Nanobody substitutions against Sco4008

The target is the Streptomyces HTH-type transcriptional repressor Sco4008 C-terminal domain-containing protein.

Target sequence: MIDRVLDVGAETVPFDAEDIPGVAGQIFDNLIAHPDLMRLLSWKLLERPGATDQEVATYTAKTTAVAAAQEQGRVEPELGPEDLVAFVLALTQAWFSLTGGMSPTSGSDPWSTRRLARHRDAVVDAVRQITTPHR

Starting nanobody binder, numbered sequentially along the chain: QVQLQESGGGLVQPGGSLRLSCAASGRTISTYDMSWFRQAPGKEREFVAVALWSGGYTFYADSVQGRFTVSRDDAKNTVYLQMNSLKPEDTAVYYCAILLFDFFAGSPDYWGQGTQVTVSA

The predicted pose of the binder on its target:
């Protein structure tokens, strides 16, 4: 019997609605570590006939957790929980979508360790801005 | 709860072939994307192949494209990996897994114990 748990593209990292910026950093790190999974993700988004029941269930659990954190005043409530989750996912993937088809324009390798670390910080910061309560 | 058991690993010469099997129990695989991953000593697990639950779609890592074929037999609740033209760099423990695209980490996956494939030069 198999007891081991592993997320696609990552070791087990708990979802934490109280630290969504930290979760976004981990998602980015996992995508960097598994480039074949990023290619598969892009392909599935274009060709997929539909989400599996398990994928729907995990998504729903996360949007429910975000909604609970919003009700408690710990996460910005202006965006609906589904929209917030969608934006976080888009931010973590943006570099792969944009730079996969572009040549470097500044003489820097967009895939260098330094450039990726700088982008990771920008993703975490952007997610913090949309998840931190403003009122 | 799903249980996955891989079999069919072994020692093979370069250029040889093996067929791996992954028998699932506890649930039918008919609505799951079924995948193979592998892990060589000292390396992280890497994606090898997936057979999506519908449409006959399959997808492969670049390193195995054209040499490996994933298939599924939902009536037997079993997934296969046909590995041809094997190379020493294919040496790894091969794992069967339910592929779950969870963009937020921490969701449970179902994962086999693995089967050793050794390609000796």
């Amino acid at each position: 019997m198999i007891d081991r748990v592993l997320d696609v593209g990552a070791e087990t990292v708990p979802f934490d609605a109280e630290d969504i910026p930290g979760v976004a950093g981990q998602i980015f790190d996992n995508l960097i570590a598994h480039p074949d999974l990023m290619r598969l993700l892009s392909w599935k988004l274009l060709e997929r006939p539909g989400a599996t029941d398990q994928e729907v269930a995990t998504y729903t659990a996360k949007t429910t957790a975000v909604a609970a954190a919003q009700e408690q005043g710990r996460v910005e409530p202006e965006l609906g929980p589904e929209d917030l989750v969608a934006f976080v996912l888009a931010l973590t993937q943006a570099w792969f979508s944009l730079t996969g088809g572009m040549s470097p324009t500044s003489g820097s390798d967009p895939w260098s360790t330094r450039r990726l670390a700088r982008h990771r910080d920008a993703v975490v910061d952007a997610v913090r801005q949309i998840t931190t309560p403003h009122r | 709860q799903v249980q996955l058991q891989e079999s069919g690993g072994g020692l093979v010469q370069p250029g040889g072939s093996l067929r791996l099997s992954c028998a699932a129990s506890g649930r039918t695989i008919s609505t799951y994307d079924m995948s193979w991953f592998r892990q060589a000593p000292g390396k992280e697990r890497e994606f090898v192949a997936v057979a999506l639950w519908s449409g006959g779609y399959t997808f492969y890592a670049d390193s195995v494209q054209g040499r490996f074929t994933v298939s599924r037999d939902d009536a037997k609740n079993t997934v296969y990996l046909q590995m041809n033209s094997l190379k020493p760099e294919d040496t790894a423990v091969y794992y069967c897994a339910i592929l779950l695209f969870d963009f937020f980490a921490g969701s449970p996956d179902y994962w086999g114990q693995g089967t050793q494939v050794t390609v000796s030069a």

All structures and outcomes here are computed predictions, not laboratory measurements.

1. What do Tyr57Ser in CDR2 and Leu100Ile and Phe103Tyr in CDR3 do to the starting binder, the first baseline? Prediction: affinity is higher. Ser57 keeps tyrosine's contact with target Trp43 and adds a hydrogen bond to Glu47, a plausible source of the gain. Ile100 still lies against target Gln54 and Glu55, and Tyr103 against Leu41 and Leu89. The binder shifts, losing its Tyr60 backbone hydrogen bond to target Arg39. This variant becomes the baseline.

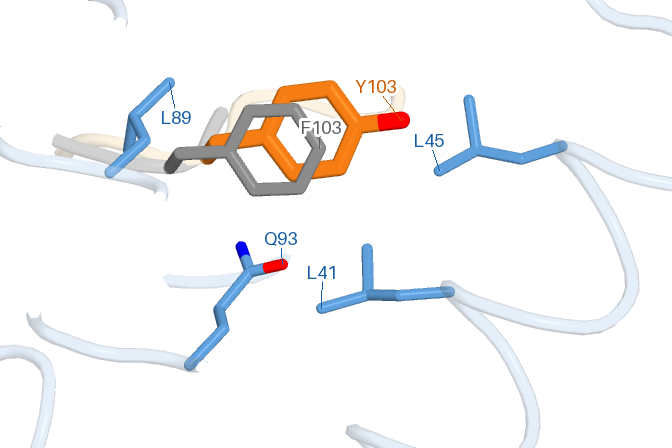
Phe103Tyr near target Leu41 and Leu89, with the old side chain gray, the new one orange and target residues blue. Only one of the repeated predictions is pictured each time, with dashes for its possible hydrogen bonds; the discussion ignores those that don't recur across predictions.

2. How does the binder fare with Asp33Phe in CDR1 and Phe101Trp in CDR3? Prediction: it ranks far worse, with no reliable binding arrangement. In the baseline, Asp33 forms a salt bridge with target Arg48, which phenylalanine cannot make. Phe101 rests against target Leu40, Leu41, Lys44 and Glu55, where tryptophan may fit poorly. The baseline stays.

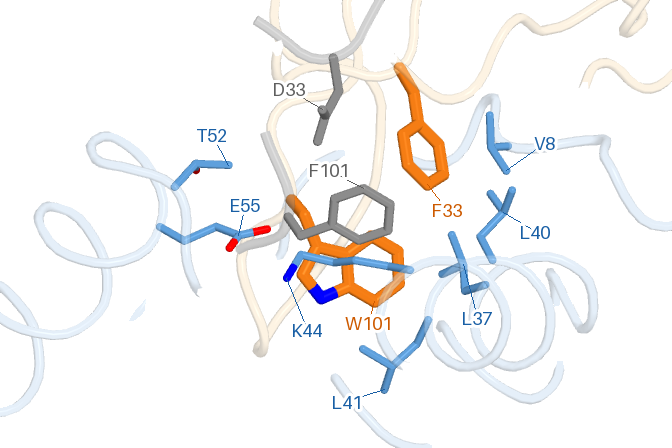
Phe101Trp and Asp33Phe with target Leu40, Leu41, Lys44 and Glu55.

3. What follows from Trp53Ser in CDR2 and Gly106Leu in CDR3? Prediction: affinity increases. Trp53 only grazes the target, so serine gives up little. Gly106 has no lasting contact, whereas leucine reaches target Leu37 and Leu40, probably burying hydrophobic surface. The binder repositions, and losses include the Phe101 backbone hydrogen bond to target Glu55. Both substitutions carry forward.

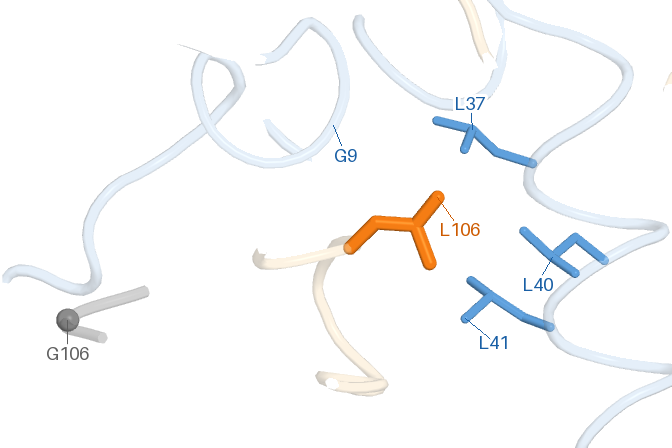
Gly106Leu near target Leu37 and Leu40, with the old binder laid onto the new pose.

4. What about Phe59Trp in CDR2 with Ala105Gly in CDR3? Prediction: the variant is expected to be a stronger binder. Trp59 covers target Arg39, Leu40 and Trp43, as phenylalanine does, and Gly105, like alanine, makes only light contact. Glycine's flexibility may help the loop settle, since binder Asp102 now meets target Thr12 and Leu106 meets Ala10. Binder Asp62 also no longer sits close to the like-charged target Asp36. This is the new baseline.

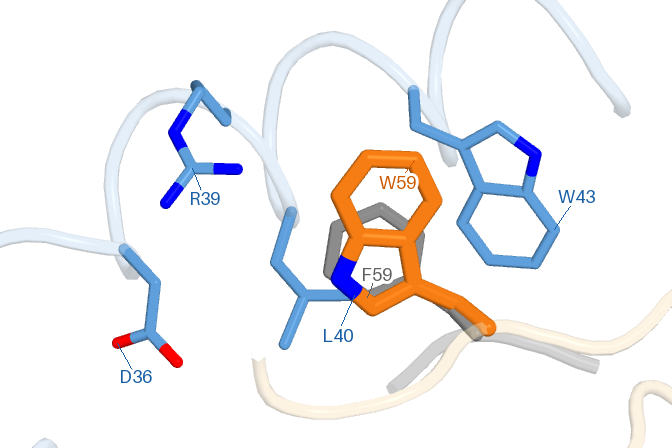
Phe59Trp with target Arg39, Leu40 and Trp43.

5. What happens with Asp33Glu and Ser57Ala? Prediction: affinity is lower. Glu33 keeps the negative charge but lies against target Thr52 instead of pairing with Arg48, suggesting that length matters too. Ala57 still touches target Trp43 and Glu47 but lacks the hydroxyl that bonds to Glu47. Either loss could outweigh a new backbone hydrogen bond between binder Phe104 and target Val13. Neither substitution is kept.

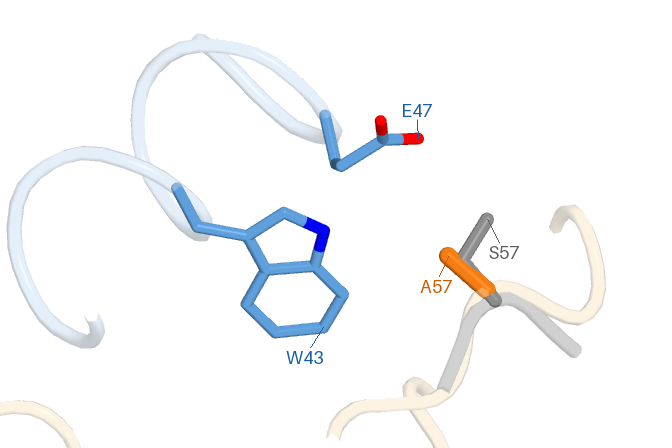
Ser57Ala beside target Trp43 and Glu47.

6. How do Leu52Tyr in CDR2 and Phe101Ile and Phe104Ile in CDR3 compare? Prediction: the variant ranks much worse, and its position on the target is uncertain. Baseline Phe104 sits among target Phe15, Ile27, Lys62, Val85 and Leu89, a largely hydrophobic pocket that isoleucine may underfill. Position 101 also loses its ring, while tyrosine adds bulk where Leu52 meets target Trp43 and Glu47. The baseline stands.

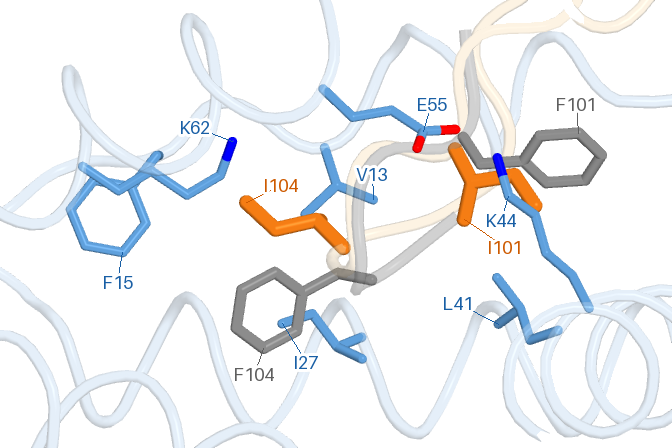
Phe104Ile and Phe101Ile with target Phe15, Ile27, Lys44 and Glu55.

7. What is the effect of Tyr32Phe in CDR1 with Leu52Phe and Phe101Trp? Prediction: affinity decreases sharply, and no dependable pose emerges. Tyr32, which contacts target Gln54, loses only its hydroxyl. The other substitutions enlarge side chains already resting against target helices, at Trp43 and at Leu40 and Lys44, so crowding is a possible cause. All are discarded.

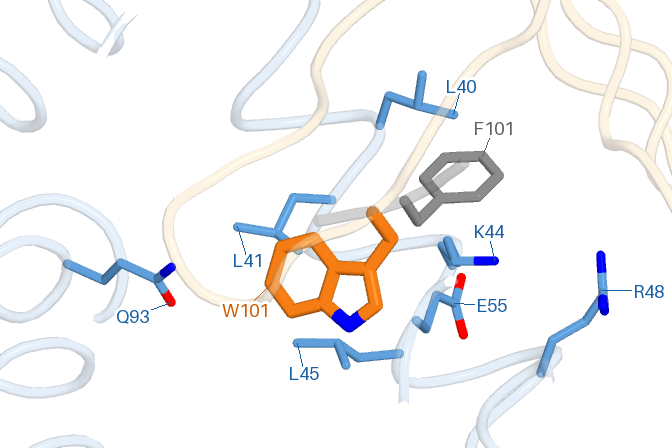
Phe101Trp near target Leu40, Lys44 and Glu55.

8. What comes of Tyr32Leu with Ile100Gln and Pro108Ile in CDR3? Prediction: a weaker binder is expected. Gln100 adds a hydrogen bond to target Gln54 and reaches Thr58, but Leu32 loses tyrosine's contact with Gln54. Ile108 merely brushes target Asp7, whereas proline lies against Glu11. Binder Arg45 also leaves target Val8. The new hydrogen bond apparently cannot offset the lost packing, and the baseline is unchanged.

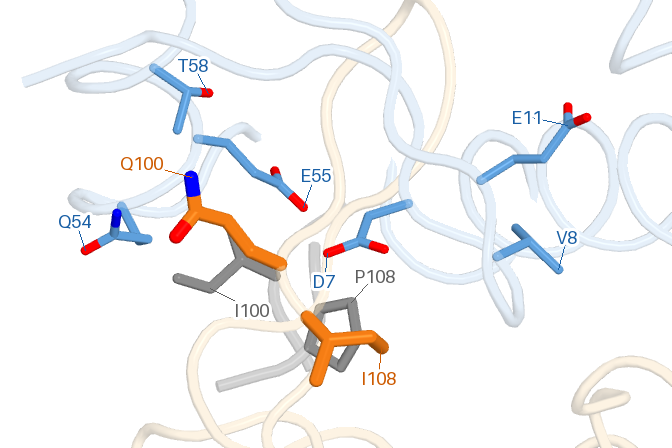
Ile100Gln and Pro108Ile with target Asp7, Glu11, Gln54 and Thr58.

9. How does Thr58Trp in CDR2 combine with Asp102Trp in CDR3? Prediction: the pair ranks far worse and yields no trustworthy pose. Binder Thr58 hardly touches target Trp43, but Asp102 contacts Thr12 and forms a salt bridge with Lys62. Tryptophan removes that charge, and the bulk at either position may also interfere. Neither carries forward.

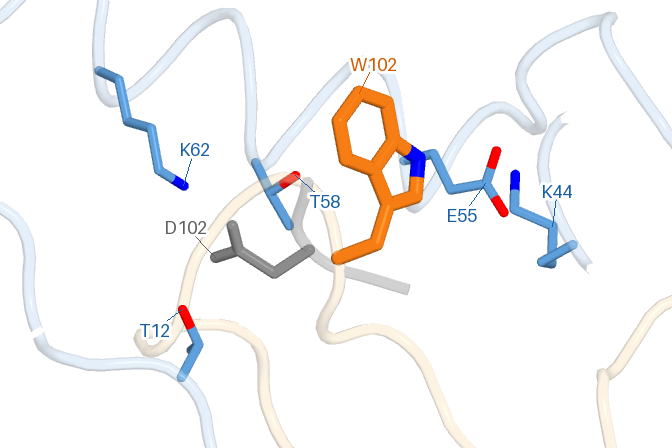
Asp102Trp near target Thr12 and Lys62, with the variant laid onto the earlier design's pose.

10. What do Phe101Ser, Asp102Ser and Pro108Tyr do within CDR3? Prediction: affinity is much lower, with the binder's placement unresolved. The serines remove the ring that meets target Leu40 and the charge that pairs with Lys62, while tyrosine replaces a proline that may stiffen the loop. With both large and small replacements now tried at 102, its charge seems relevant. The baseline holds.

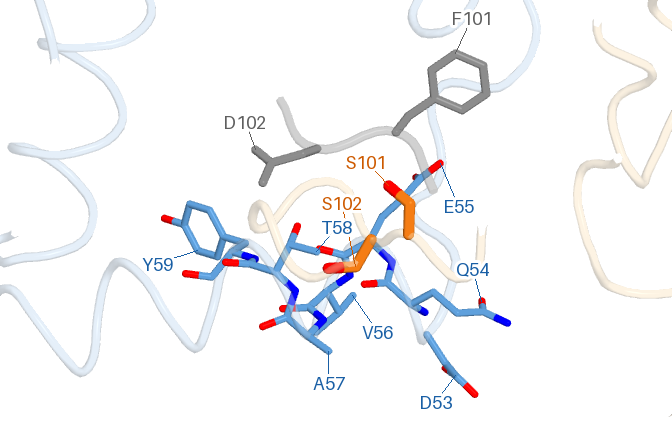
Phe101Ser and Asp102Ser near target Glu55 and Thr58, with the variant laid onto the earlier design's pose.

11. What happens with Thr31Tyr and Asp33Gln in CDR1, plus Ser53Trp? Prediction: the variant is expected to be a far weaker binder. In the baseline, Asp33 and Ser53 both engage target Arg48, the serine by a hydrogen bond. Both links disappear as the binder moves: Gln33 lands on target Leu40, Trp53 on Arg39, Leu40 and Trp43, and Tyr31 skims Trp43 instead of Gln54. Arg48 may therefore help set the binder's orientation. None is retained.

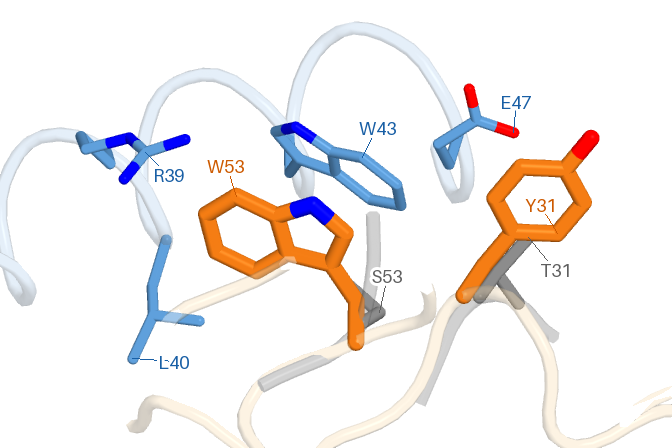
Thr31Tyr and Ser53Trp with target Arg39, Leu40 and Trp43, with the old binder laid onto the new pose.

12. How does the binder respond to Trp59Phe, Tyr103Leu and Phe104Trp? Prediction: it ranks better. Trp104 occupies the pocket at target Phe15, Ile27 and Leu89 and hydrogen-bonds to the Val13 backbone, an opportunity phenylalanine's ring lacks. Leu103 keeps target Leu89 and adds Lys62, while Phe59 has the same partners as tryptophan. Binder Asp102 also gains a hydrogen bond to target Thr58. The credit cannot be apportioned, and all three enter the baseline.

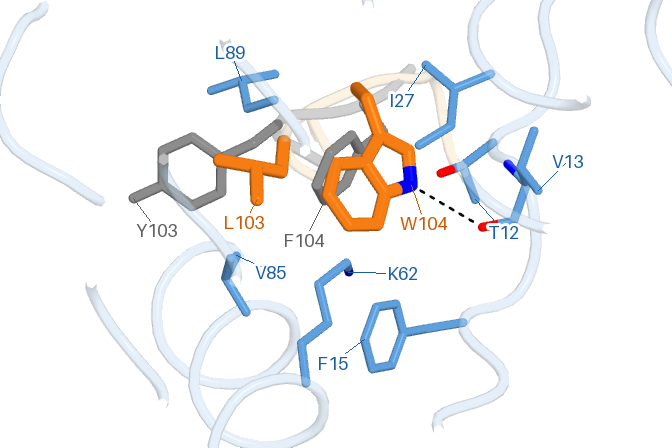
Phe104Trp and Tyr103Leu with target Val13, Phe15, Ile27, Lys62 and Leu89.

13. What results from Tyr32His and Pro108Ile? Prediction: affinity decreases. Either residue at 32 only grazes target Gln54. Ile108 trades proline's contact with target Val8 for packing and a backbone hydrogen bond at Asp7. The binder shifts, Arg45 leaves target Val8, and Asp102 loses its hydrogen bond to Thr12, suggesting a looser hold on the target's N-terminal loop. The baseline remains.

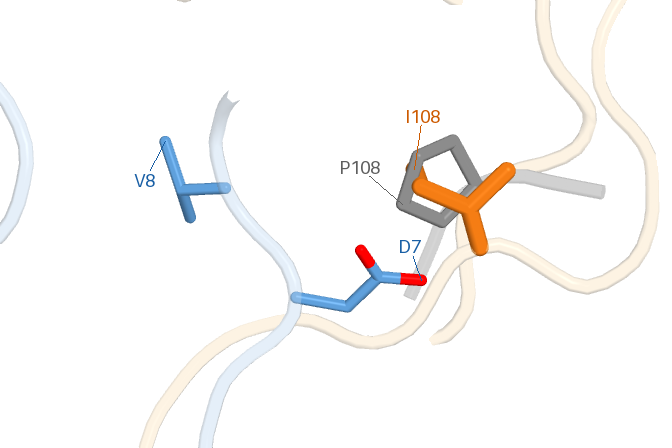
Pro108Ile beside target Asp7 and Val8.

14. What about Asp33Thr with Thr58Ser? Prediction: the variant ranks much worse. Neither new residue keeps a steady contact. Binder Thr58 has little to lose, so the missing salt bridge from Asp33 to target Arg48 is the likelier cause, even though the nearby repulsion from Glu55 goes too. As the pose changes, binder Arg45 also releases target Val8 and Gly9. Both substitutions are dropped.

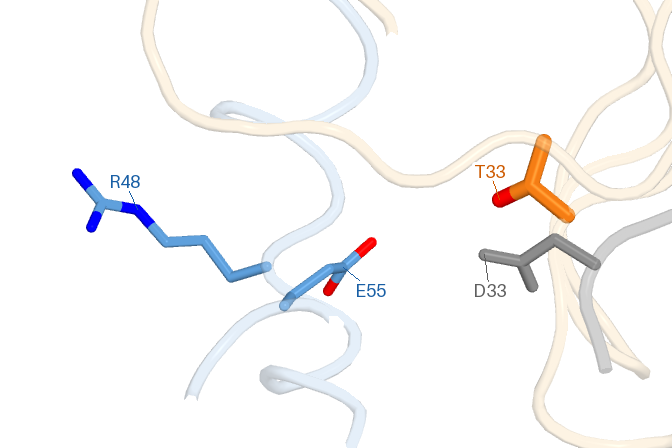
Asp33Thr near target Arg48 and Glu55.

15. How do Phe101Leu and Pro108Tyr fare? Prediction: affinity is far lower. Leu101 keeps target Lys44 and Glu55 but exchanges Leu40 for Leu41 and Leu45. Tyr108 hydrogen-bonds to target Glu11 instead of resting on Val8. Binder Arg45 loses target Val8 and Gly9, and Asp102 its hydrogen bond to Thr12. With new contacts also forming, these losses may explain only part of the drop. The baseline is kept.

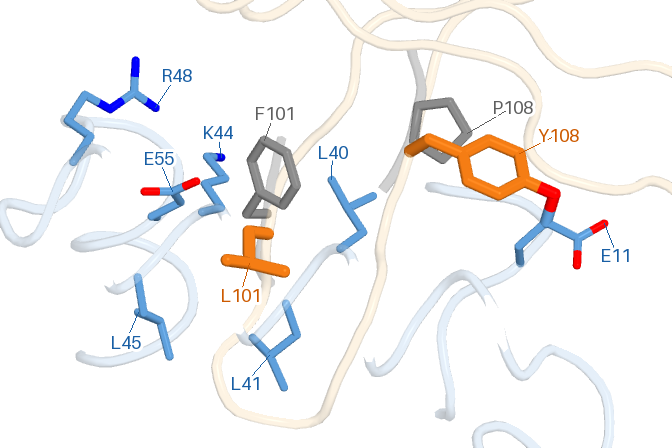
Phe101Leu and Pro108Tyr with target Glu11, Leu40, Leu41, Lys44 and Glu55.

The best design comes from trial 12 and ranks far better than the start, with a confidently predicted interface.

Final sequence: QVQLQESGGGLVQPGGSLRLSCAASGRTISTYDMSWFRQAPGKEREFVAVALSSGGSTFYADSVQGRFTVSRDDAKNTVYLQMNSLKPEDTAVYYCAILIFDLWGLSPDYWGQGTQVTVSA

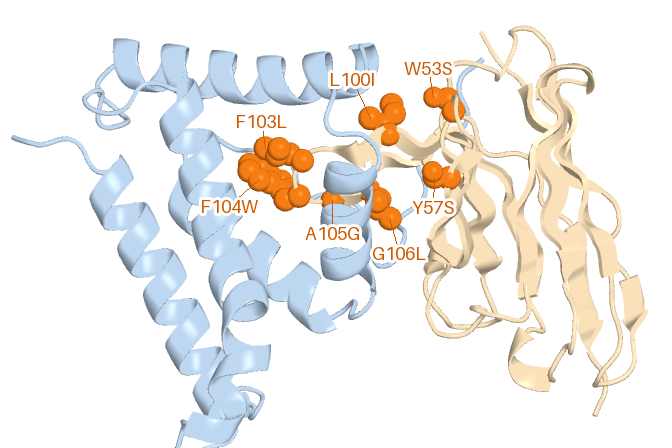
The final complex, with the target pale blue, the binder pale orange and side chains that differ from the start as orange spheres.

What does this target want from a binder? The predictions favor hydrophobic CDR3 side chains: tryptophan at 104 in the Phe15 and Ile27 pocket, phenylalanine at 101 against Leu40 and Lys44, leucine at 103 on Leu89, and leucine at 106 on Leu37 and Leu40. An aromatic residue at binder 59 and leucine at 52 suit target Trp43.

Around this packing, they favor short polar side chains: binder Asp33 and Ser53 for target Arg48, Ser57 for Glu47, and Asp102 for Lys62. Binder Pro108 and framework Arg45 hold the target's N-terminal loop at Val8.

The predictions argue against replacing binder Asp33, Phe101, Asp102 or Pro108, or placing an aromatic ring at 52. Every such variant ranks worse, although each carries other substitutions, so these preferences remain inferences.